Antibody Fv edits against plant ribosomal protein L18

The target was 50S ribosomal protein L18 from Mesangiospermae.

Target sequence: MVIPPPVRAPRVTQFLKPYVLKMHFTNQYVNAQVTHSPTATVASAASSQEKALRSTMENTRDVAAAAKIGKILGERLLLKDIPAVTVFLNRNQKYHGKVKAVIDSLREVGIKII

Starting Fv, with heavy chain (HC) and light chain (LC) each numbered sequentially: VH: QVQLQQSDAELVKPGASVKISCKASGYDITDKYMHWAKQKPEQGLEWIGYIHLKYDLDKYNEKFKGKATLTADKSSSTAYMQLNSLTSEDSAVYFCKRGYLSHWGQGTTLTVSS VL: DIQMTQSPASLSVSVGETVTITCRASENIYGIIAWYQQKQGKSPQLLVYAADKLYDGVPSRFSGSGSGTQYSLKINSLQSEDFGSYYCQHVSNGIVTFGGGTRLEIK

Predicted starting complex, target first:
């Protein structure tokens, strides 16, 4: 008899720390978004695919692009009165390179990483 | 309904200090940025700085470092700005402001006169 | 630090006219700009945010536009209650910068 794995309870913190940063790096672009976990909606985002941002970037996928995307996302979050985010890291993401650049730029703007 | 009620006008002598209050109602003062701004008569707005109690964040305009100190008290739901070593250049209307966009206090007029 | 240059500094116009106020930034600000109205003796009130989004309750005769380094606030069919001062605001690295202001006088 196979016992099904336990269903994990939703994290209680989704209502206490409702804003979650998720980052996606493609071969061409840097994408970062903050979701509001209780409603499953995107609260704010920034991408090097955006026409206005792409035209100002020599490279849309490198560490410098990631830093710029982090800065712009942070400023957009401030305008929505979102002062803090938690970070969701995929299995292959660690705090270095582009990931570090996004997170550090958010801190510089004044977003707390919790 | 969010409201910011500031303390009454102050008339003070040069060299003194003053503490302007901003009582917040309709929200938890610890959850939002509290900004302060200066406006001299018939002149523009000048940003002083902000605090955020929940995340222990602050930032000051370099021009006001050493001049202004921003604090707040959760139990009274009141933010404060202290101005030190007053001169006639400090005569202005001072506003508190919740967040980066909206909800301003009514202003507090400070007159520094011998 | 980003500089915000607002123009014109003042205007005298008649009711019913259309007014355009401009803010130029020293570098690209990516639409991170707001516009405020301040009537005499009162605190500033938000009109437009994120370059072109009208704040709730603001009359539709107000509109914002622009991209890059150049942004504008437009007031169509000016009303007598629109006189006062107008300011743009930008936020970068948590630092708030206001434009120098435009005083709008009604003839």
């Amino acid at each position: 008899m196979v016992i099904p794995p336990p269903v994990r309870a939703p994290r209680v913190t989704q209502f206490l720390k409702p804003y979650v940063l998720k980052m996606h790096f493609t071969n061409q672009y840097v994408n970062a978004q903050v979701t509001h976990s209780p409603t499953a909606t995107v609260a704010s985002a920034a991408s090097s695919q955006e026409k206005a941002l792409r035209s100002t970037m020599e490279n849309t996928r490198d560490v410098a692009a990631a830093a710029k995307i982090g800065k712009i996302l942070g400023e957009r979050l401030l305008l929505k009165d979102i002062p803090a985010v938690t970070v969701f890291l995929n299995r292959n993401q660690k705090y270095h390179g582009k990931v570090k650049a996004v997170i550090d730029s958010l801190r510089e703007v004044g977003i707390k990483i919790i | 309904q969010v409201q910011l009620q500031q303390s009454d006008a102050e008339l003070v002598k040069p060299g003194a200090s003053v503490k302007i209050s901003c009582k917040a109602s309709g929200y938890d003062i610890t959850d939002k940025y509290m900004h302060w701004a200066k406006q001299k008569p018939e002149q523009g707005l000048e940003w002083i700085g902000y605090i955020h109690l929940k995340y222990d964040l602050d930032k000051y305009n370099e021009k006001f470092k050493g001049k202004a100190t921003l604090t707040a008290d959760k139990s009274s739901s009141t933010a404060y700005m202290q101005l030190n070593s007053l001169t006639s250049e400090d005569s202005a209307v001072y506003f508190c402001k919740r967040g980066y966009l909206s909800h301003w206090g009514q202003g507090t007029t400070l007159t520094v006169s011998s | 630090d980003i500089q915000m240059t607002q123009s014109p500094a003042s205007l005298s116009v008649s009711v019913g006219e259309t007014v355009t106020i401009t803010c130029r930034a020293s570098e690209n600000i990516y639409g991170i700009i707001a516009w405020y109205q301040q009537k005499q003796g009162k605190s500033p009130q938000l009109l437009v945010y994120a370059a072109d989004k009208l704040y709730d309750g603001v009359p539709s005769r107000f509109s914002g536009s622009g991209s890059g380094t150049q942004y504008s606030l437009k007031i169509n069919s000016l009303q007598s209650e629109d006189f006062g001062s107008y300011y743009c605001q930008h936020v970068s690295n948590g630092i708030v910068t206001f434009g120098g202001g435009t005083r709008l006088e009604i003839k």

Nothing was measured in a lab, and every structure and outcome came from a computed prediction of the interface.

The first step was LC N28E in CDR-L1, where the asparagine only grazed target T56. The design ranked about level with the starting Fv, which remained the parent, the best design so far. The longer glutamate rested against T56, but this apparently peripheral contact added little.

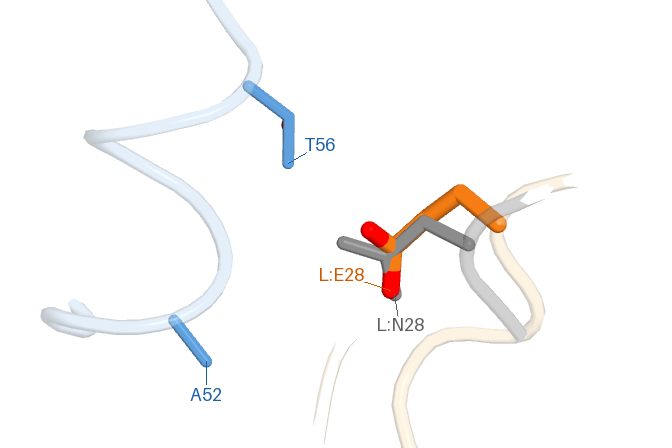
LC N28E is shown near target A52 and T56, with the old side chain gray, the new one orange and target residues blue. The close-ups each come from a single predicted structure, whose polar contacts are dashed; the description keeps to bonds found in a majority of the models.

LC I32V shortened a CDR-L1 isoleucine that lay against L79 on a target helix. The modelled interface deteriorated, and the edit was dropped. Valine touched target E75 instead, and LC Y30 lost its hydrogen bond to target K68, so the cost may have come from unsettling the neighboring loop residues.

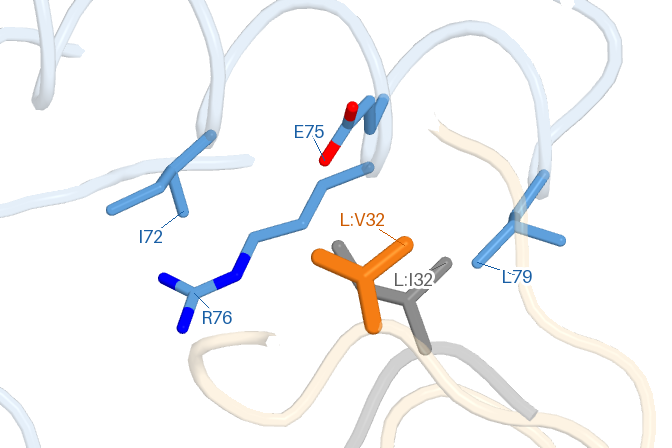
LC I32V is shown with target I72, E75, R76 and L79.

HC Y33L replaced a CDR-H1 tyrosine that packed against target L78 and P83 and hydrogen-bonded to the backbone of target G110. It ranked worse, so tyrosine stayed. Leucine held no stable contact with the target, probably because it lacked the reach of the ring and its hydroxyl.

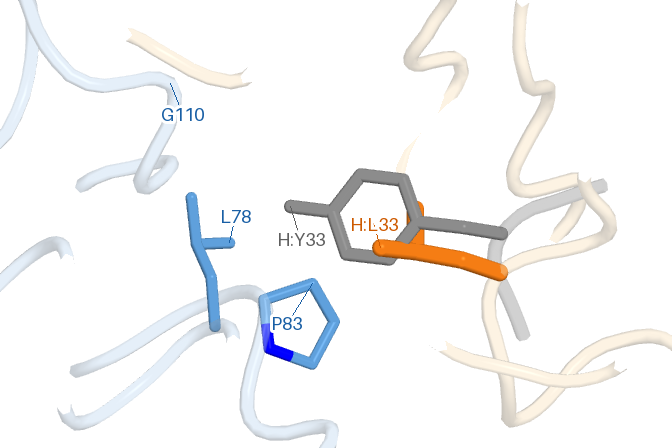
HC Y33L is shown with target L78, P83 and G110.

LC I32N put a polar amide in place of the isoleucine beside target L79. The edit was computed to be favorable, and this design became the parent. Asparagine only brushed target E75 and L79, so direct contacts did not explain the gain. A polar group may simply have been more comfortable near the charged E75.

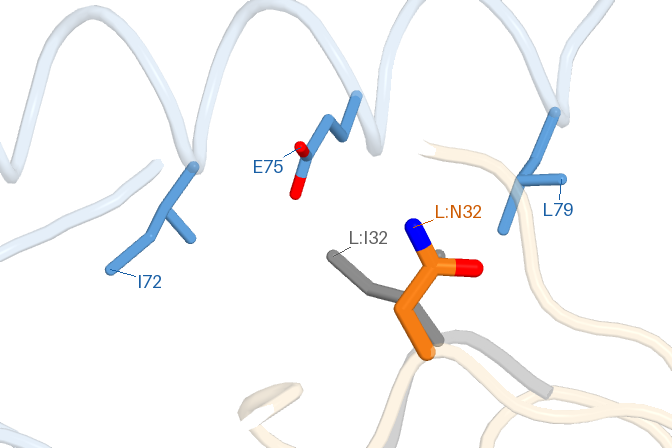
LC I32N is shown beside target I72, E75 and L79.

In CDR-H1, HC K32Y exchanged a lysine lying against target D81 for an aromatic residue. The modelled interface was essentially unchanged, and the parent was retained. Tyrosine also lay against D81, while a hydrogen bond from LC N93 to target K71 disappeared. A positive charge did not seem necessary beside this aspartate.

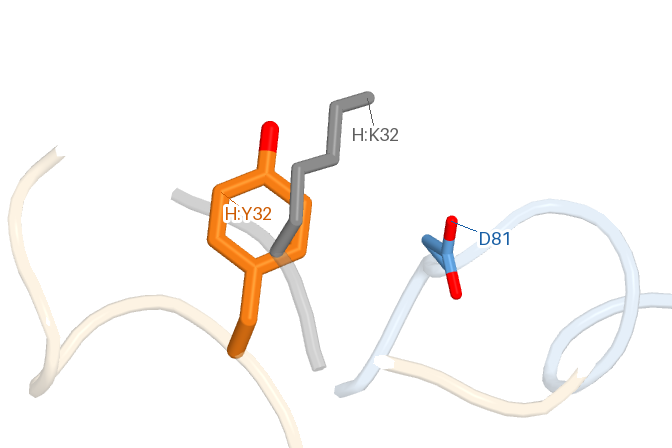
HC K32Y is shown next to target D81.

HC Y33E introduced an acid where the parent's tyrosine touched target L78, D81 and P83. The variant ranked far worse and was discarded. It could not be placed reliably on the target, leaving its contacts unknown. A carboxylate probably suited neither the nonpolar L78 and P83 nor the like-charged D81.

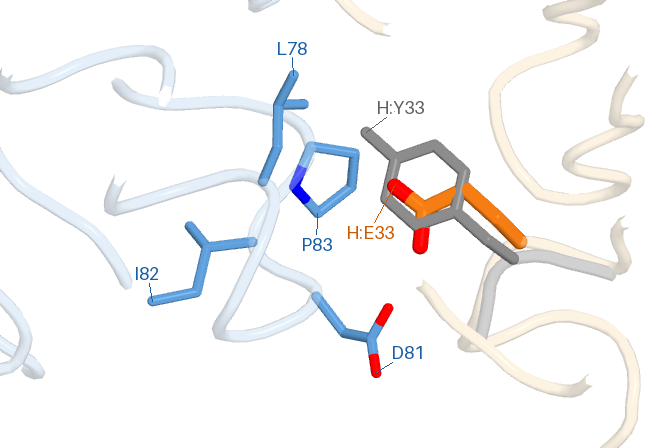
HC Y33E, overlaid on the parent's pose, is shown with target L78, D81, I82 and P83.

The next step, HC L101I, moved the branch point of a CDR-H3 side chain that packed against target L79. This was computed to be unfavorable, and leucine was kept. Isoleucine still met L79, and LC N32 now packed there too. The contacts offered no clear cause, although branching nearer the backbone may have fitted the loop less well.

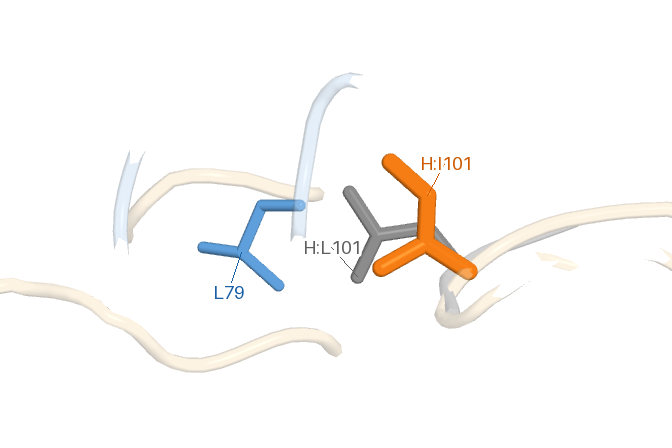
HC L101I is shown against target L79.

LC N93H changed a CDR-L3 asparagine that hydrogen-bonded to target K71. The design ranked worse than the parent and was set aside. Histidine leaned on target V109, and neither it nor LC S92 bonded to K71. The polar ring apparently gave too little packing in return for those bonds.

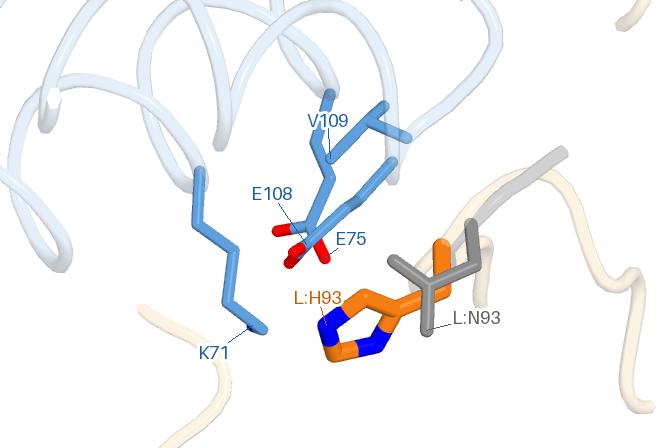
LC N93H is shown among target K71, E75, E108 and V109.

LC N93D turned the same asparagine, the partner of target K71, into an acid of similar shape. The modelled interface deteriorated, and the parent stood. Aspartate did form a salt bridge with K71, but the nearby target acids E75 and E108 may have made a negative charge costly overall.

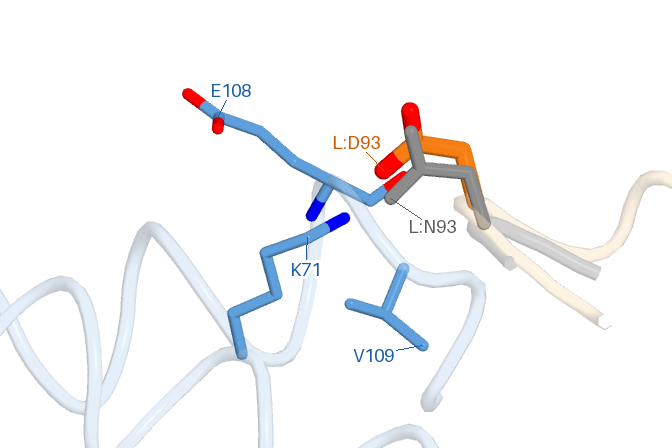
LC N93D is shown with target K71, E108 and V109.

HC Y33G removed the entire side chain that rested on target L78, D81 and P83. This was computed to be strongly unfavorable and was not kept. No dependable arrangement of the complex emerged. Glycine presumably left a gap where the ring had been and may also have loosened CDR-H1.

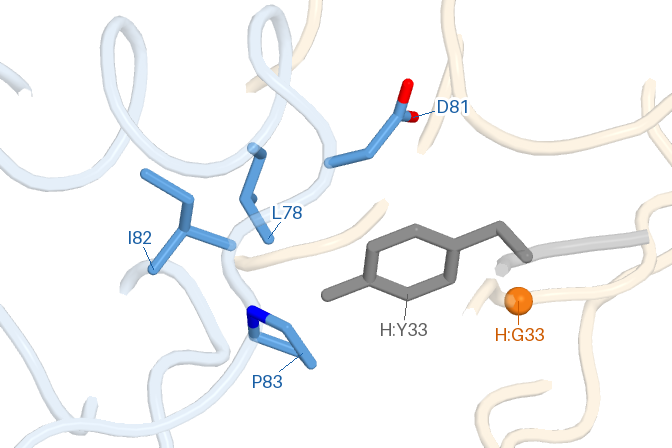
HC Y33G is shown with target L78, D81, I82 and P83.

HC Y33N placed a small neutral amide at the tyrosine's site against target L78, D81 and P83. It ranked far worse, and tyrosine again stayed. The docking was too uncertain to interpret. With leucine the least damaging replacement, the position appeared to need nonpolar bulk, best supplied by the ring.

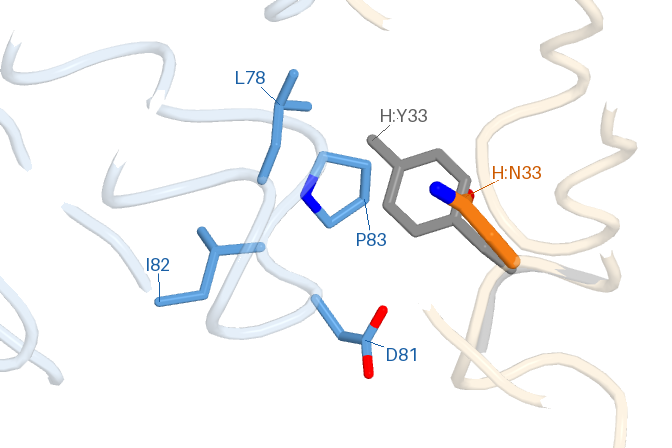
HC Y33N, overlaid on the parent's pose, is shown with target L78, D81, I82 and P83.

LC N93L swapped the amide bonded to target K71 for a hydrophobic side chain. The modelled interface improved, and the edit joined LC I32N in the parent. Leucine packed against target K71, E108 and V109, and its backbone hydrogen-bonded to target E75. HC Y55 also gained contact with target I114, while LC S92 lost its bond to K71. Covering V109 and the hydrocarbon stems of the charged residues probably outweighed the lost polar bonds.

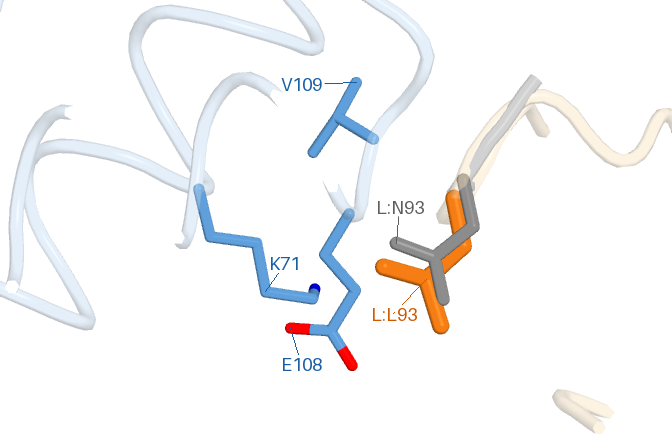
LC N93L is shown with target K71, E108 and V109.

Next door, LC S92D replaced a serine that hydrogen-bonded to target E75. The modelled interface deteriorated sharply, and serine was retained. Aspartate merely skimmed a different target residue, E58. HC K32 and HC Y33 lost contact with target D81, as did LC V91 with target L79. Replacing a hydrogen-bond donor with an acid likely repelled E75 and shifted the whole Fv.

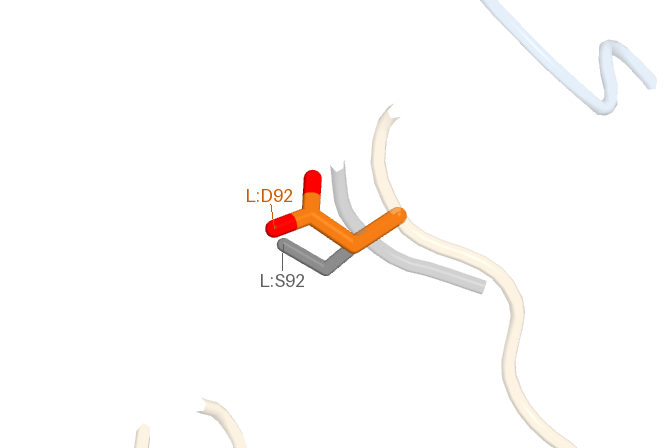
LC S92D is shown with the parent overlaid on the new pose and no target residue near enough to draw.

LC G94R added a long, charged side chain to a CDR-L3 glycine whose backbone hydrogen-bonded to that of target V109. The result ranked far worse and was dropped. Arginine kept the bond and touched target V109 and G110, and LC N32 gained packing on target L79, but LC L93 came away from target K71. The added bulk, or the loss of glycine's backbone freedom, may have distorted the loop.

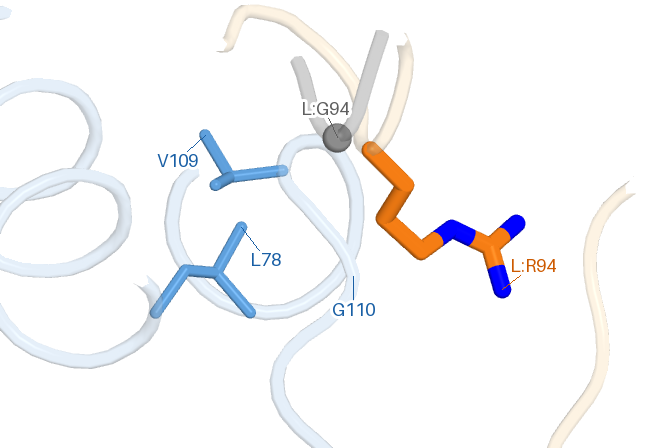
LC G94R is shown near target L78, V109 and G110.

LC V91P altered a CDR-L3 valine that sat against target L79. It was computed to be highly unfavorable, so valine remained. Proline made only glancing contact with target E75 and L78. LC N32 gained a hydrogen bond to E75, but LC S92 lost its own, and LC L93 left target V109. Proline's constrained backbone probably reshaped the loop.

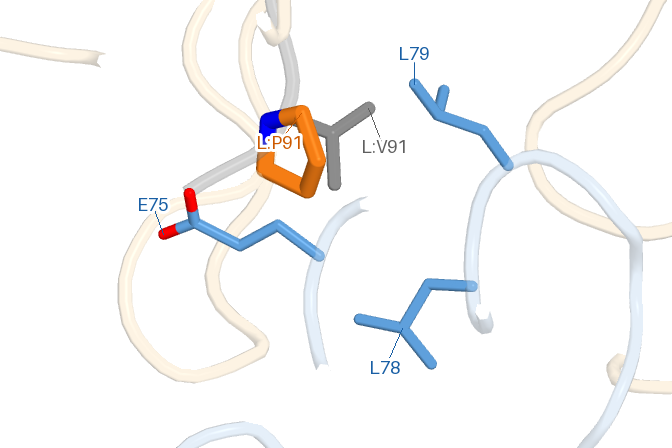
LC V91P is shown with target E75, L78 and L79.

HC Y100F removed the hydroxyl from a CDR-H3 tyrosine lying on target L78 and L79. This design ranked better and became the parent. Phenylalanine touched the same leucines, which suggested that the ring did the work and that the hydroxyl was a burden beside this nonpolar patch.

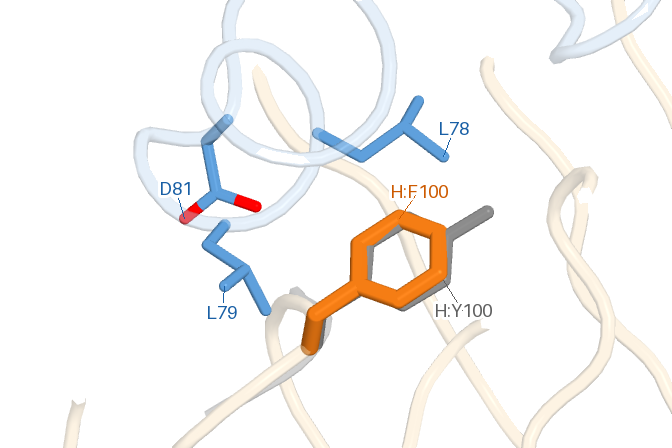
HC Y100F is shown with target L78, L79 and D81.

HC F100Q traded that ring on target L78 and L79 for a flexible amide. The modelled interface deteriorated greatly, and phenylalanine was kept. Glutamine still touched L79 and made a backbone hydrogen bond to target D81, but it lost L78, and LC V91 parted from L79. The new bond seemed a poor substitute for hydrophobic packing.

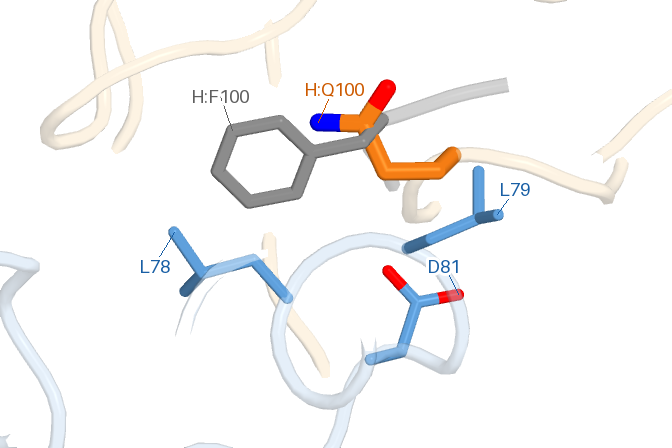
HC F100Q is shown beside target L78, L79 and D81.

LC L93K put a positive charge where leucine packed against target K71, E108 and V109 and bonded through its backbone to target E75. The variant ranked worse and was not adopted. Lysine had only faint contact with E75, E108 and V109. Lost packing, perhaps with repulsion from K71, was the likely cause.

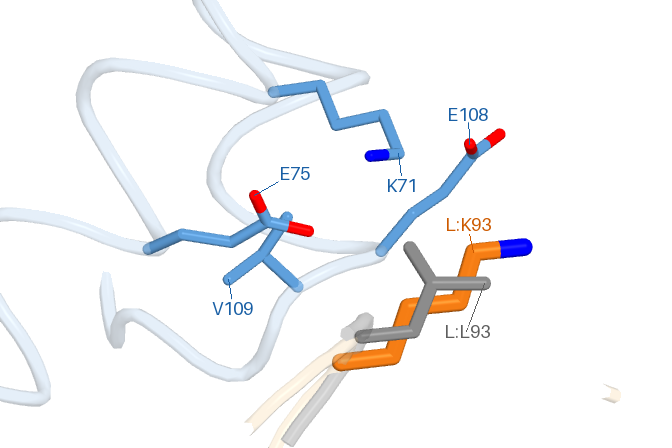
LC L93K is shown among target K71, E75, E108 and V109.

The best design carried LC I32N, LC N93L and HC Y100F. It ranked far better than the starting Fv, and its interface was predicted with confidence.

Final sequence: VH: QVQLQQSDAELVKPGASVKISCKASGYDITDKYMHWAKQKPEQGLEWIGYIHLKYDLDKYNEKFKGKATLTADKSSSTAYMQLNSLTSEDSAVYFCKRGFLSHWGQGTTLTVSS VL: DIQMTQSPASLSVSVGETVTITCRASENIYGNIAWYQQKQGKSPQLLVYAADKLYDGVPSRFSGSGSGTQYSLKINSLQSEDFGSYYCQHVSLGIVTFGGGTRLEIK

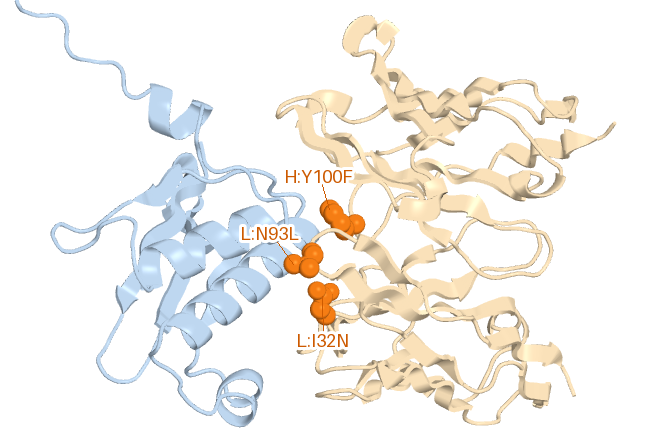
The whole final complex is shown with the target pale blue, the binder pale orange and side chains differing from the start as orange spheres.

Overall, the predictions favored nonpolar cover for target L78, L79 and P83, supplied by tyrosine at HC 33, phenylalanine at HC 100, leucine at HC 101 and valine at LC 91. In CDR-L3 they also favored serine at LC 92 to bond with target E75, leucine at LC 93 against target K71, E108 and V109, and glycine at LC 94 beside the V109 backbone. Asparagine was preferred to isoleucine or valine at LC 32, while LC 28 and HC 32 each tolerated the edit tried. LC Y30 and the CDR-H2 residues HC H52, Y55 and L57 also contacted the target but were never varied.

The predictions disfavored giving up the ring at HC 33 or HC 100, isoleucine at HC 101, proline at LC 91, an acid at LC 92, histidine or a charged residue at LC 93, and arginine at LC 94. Even beside this target's charged residues, they favored well-fitted hydrophobic side chains over added charge.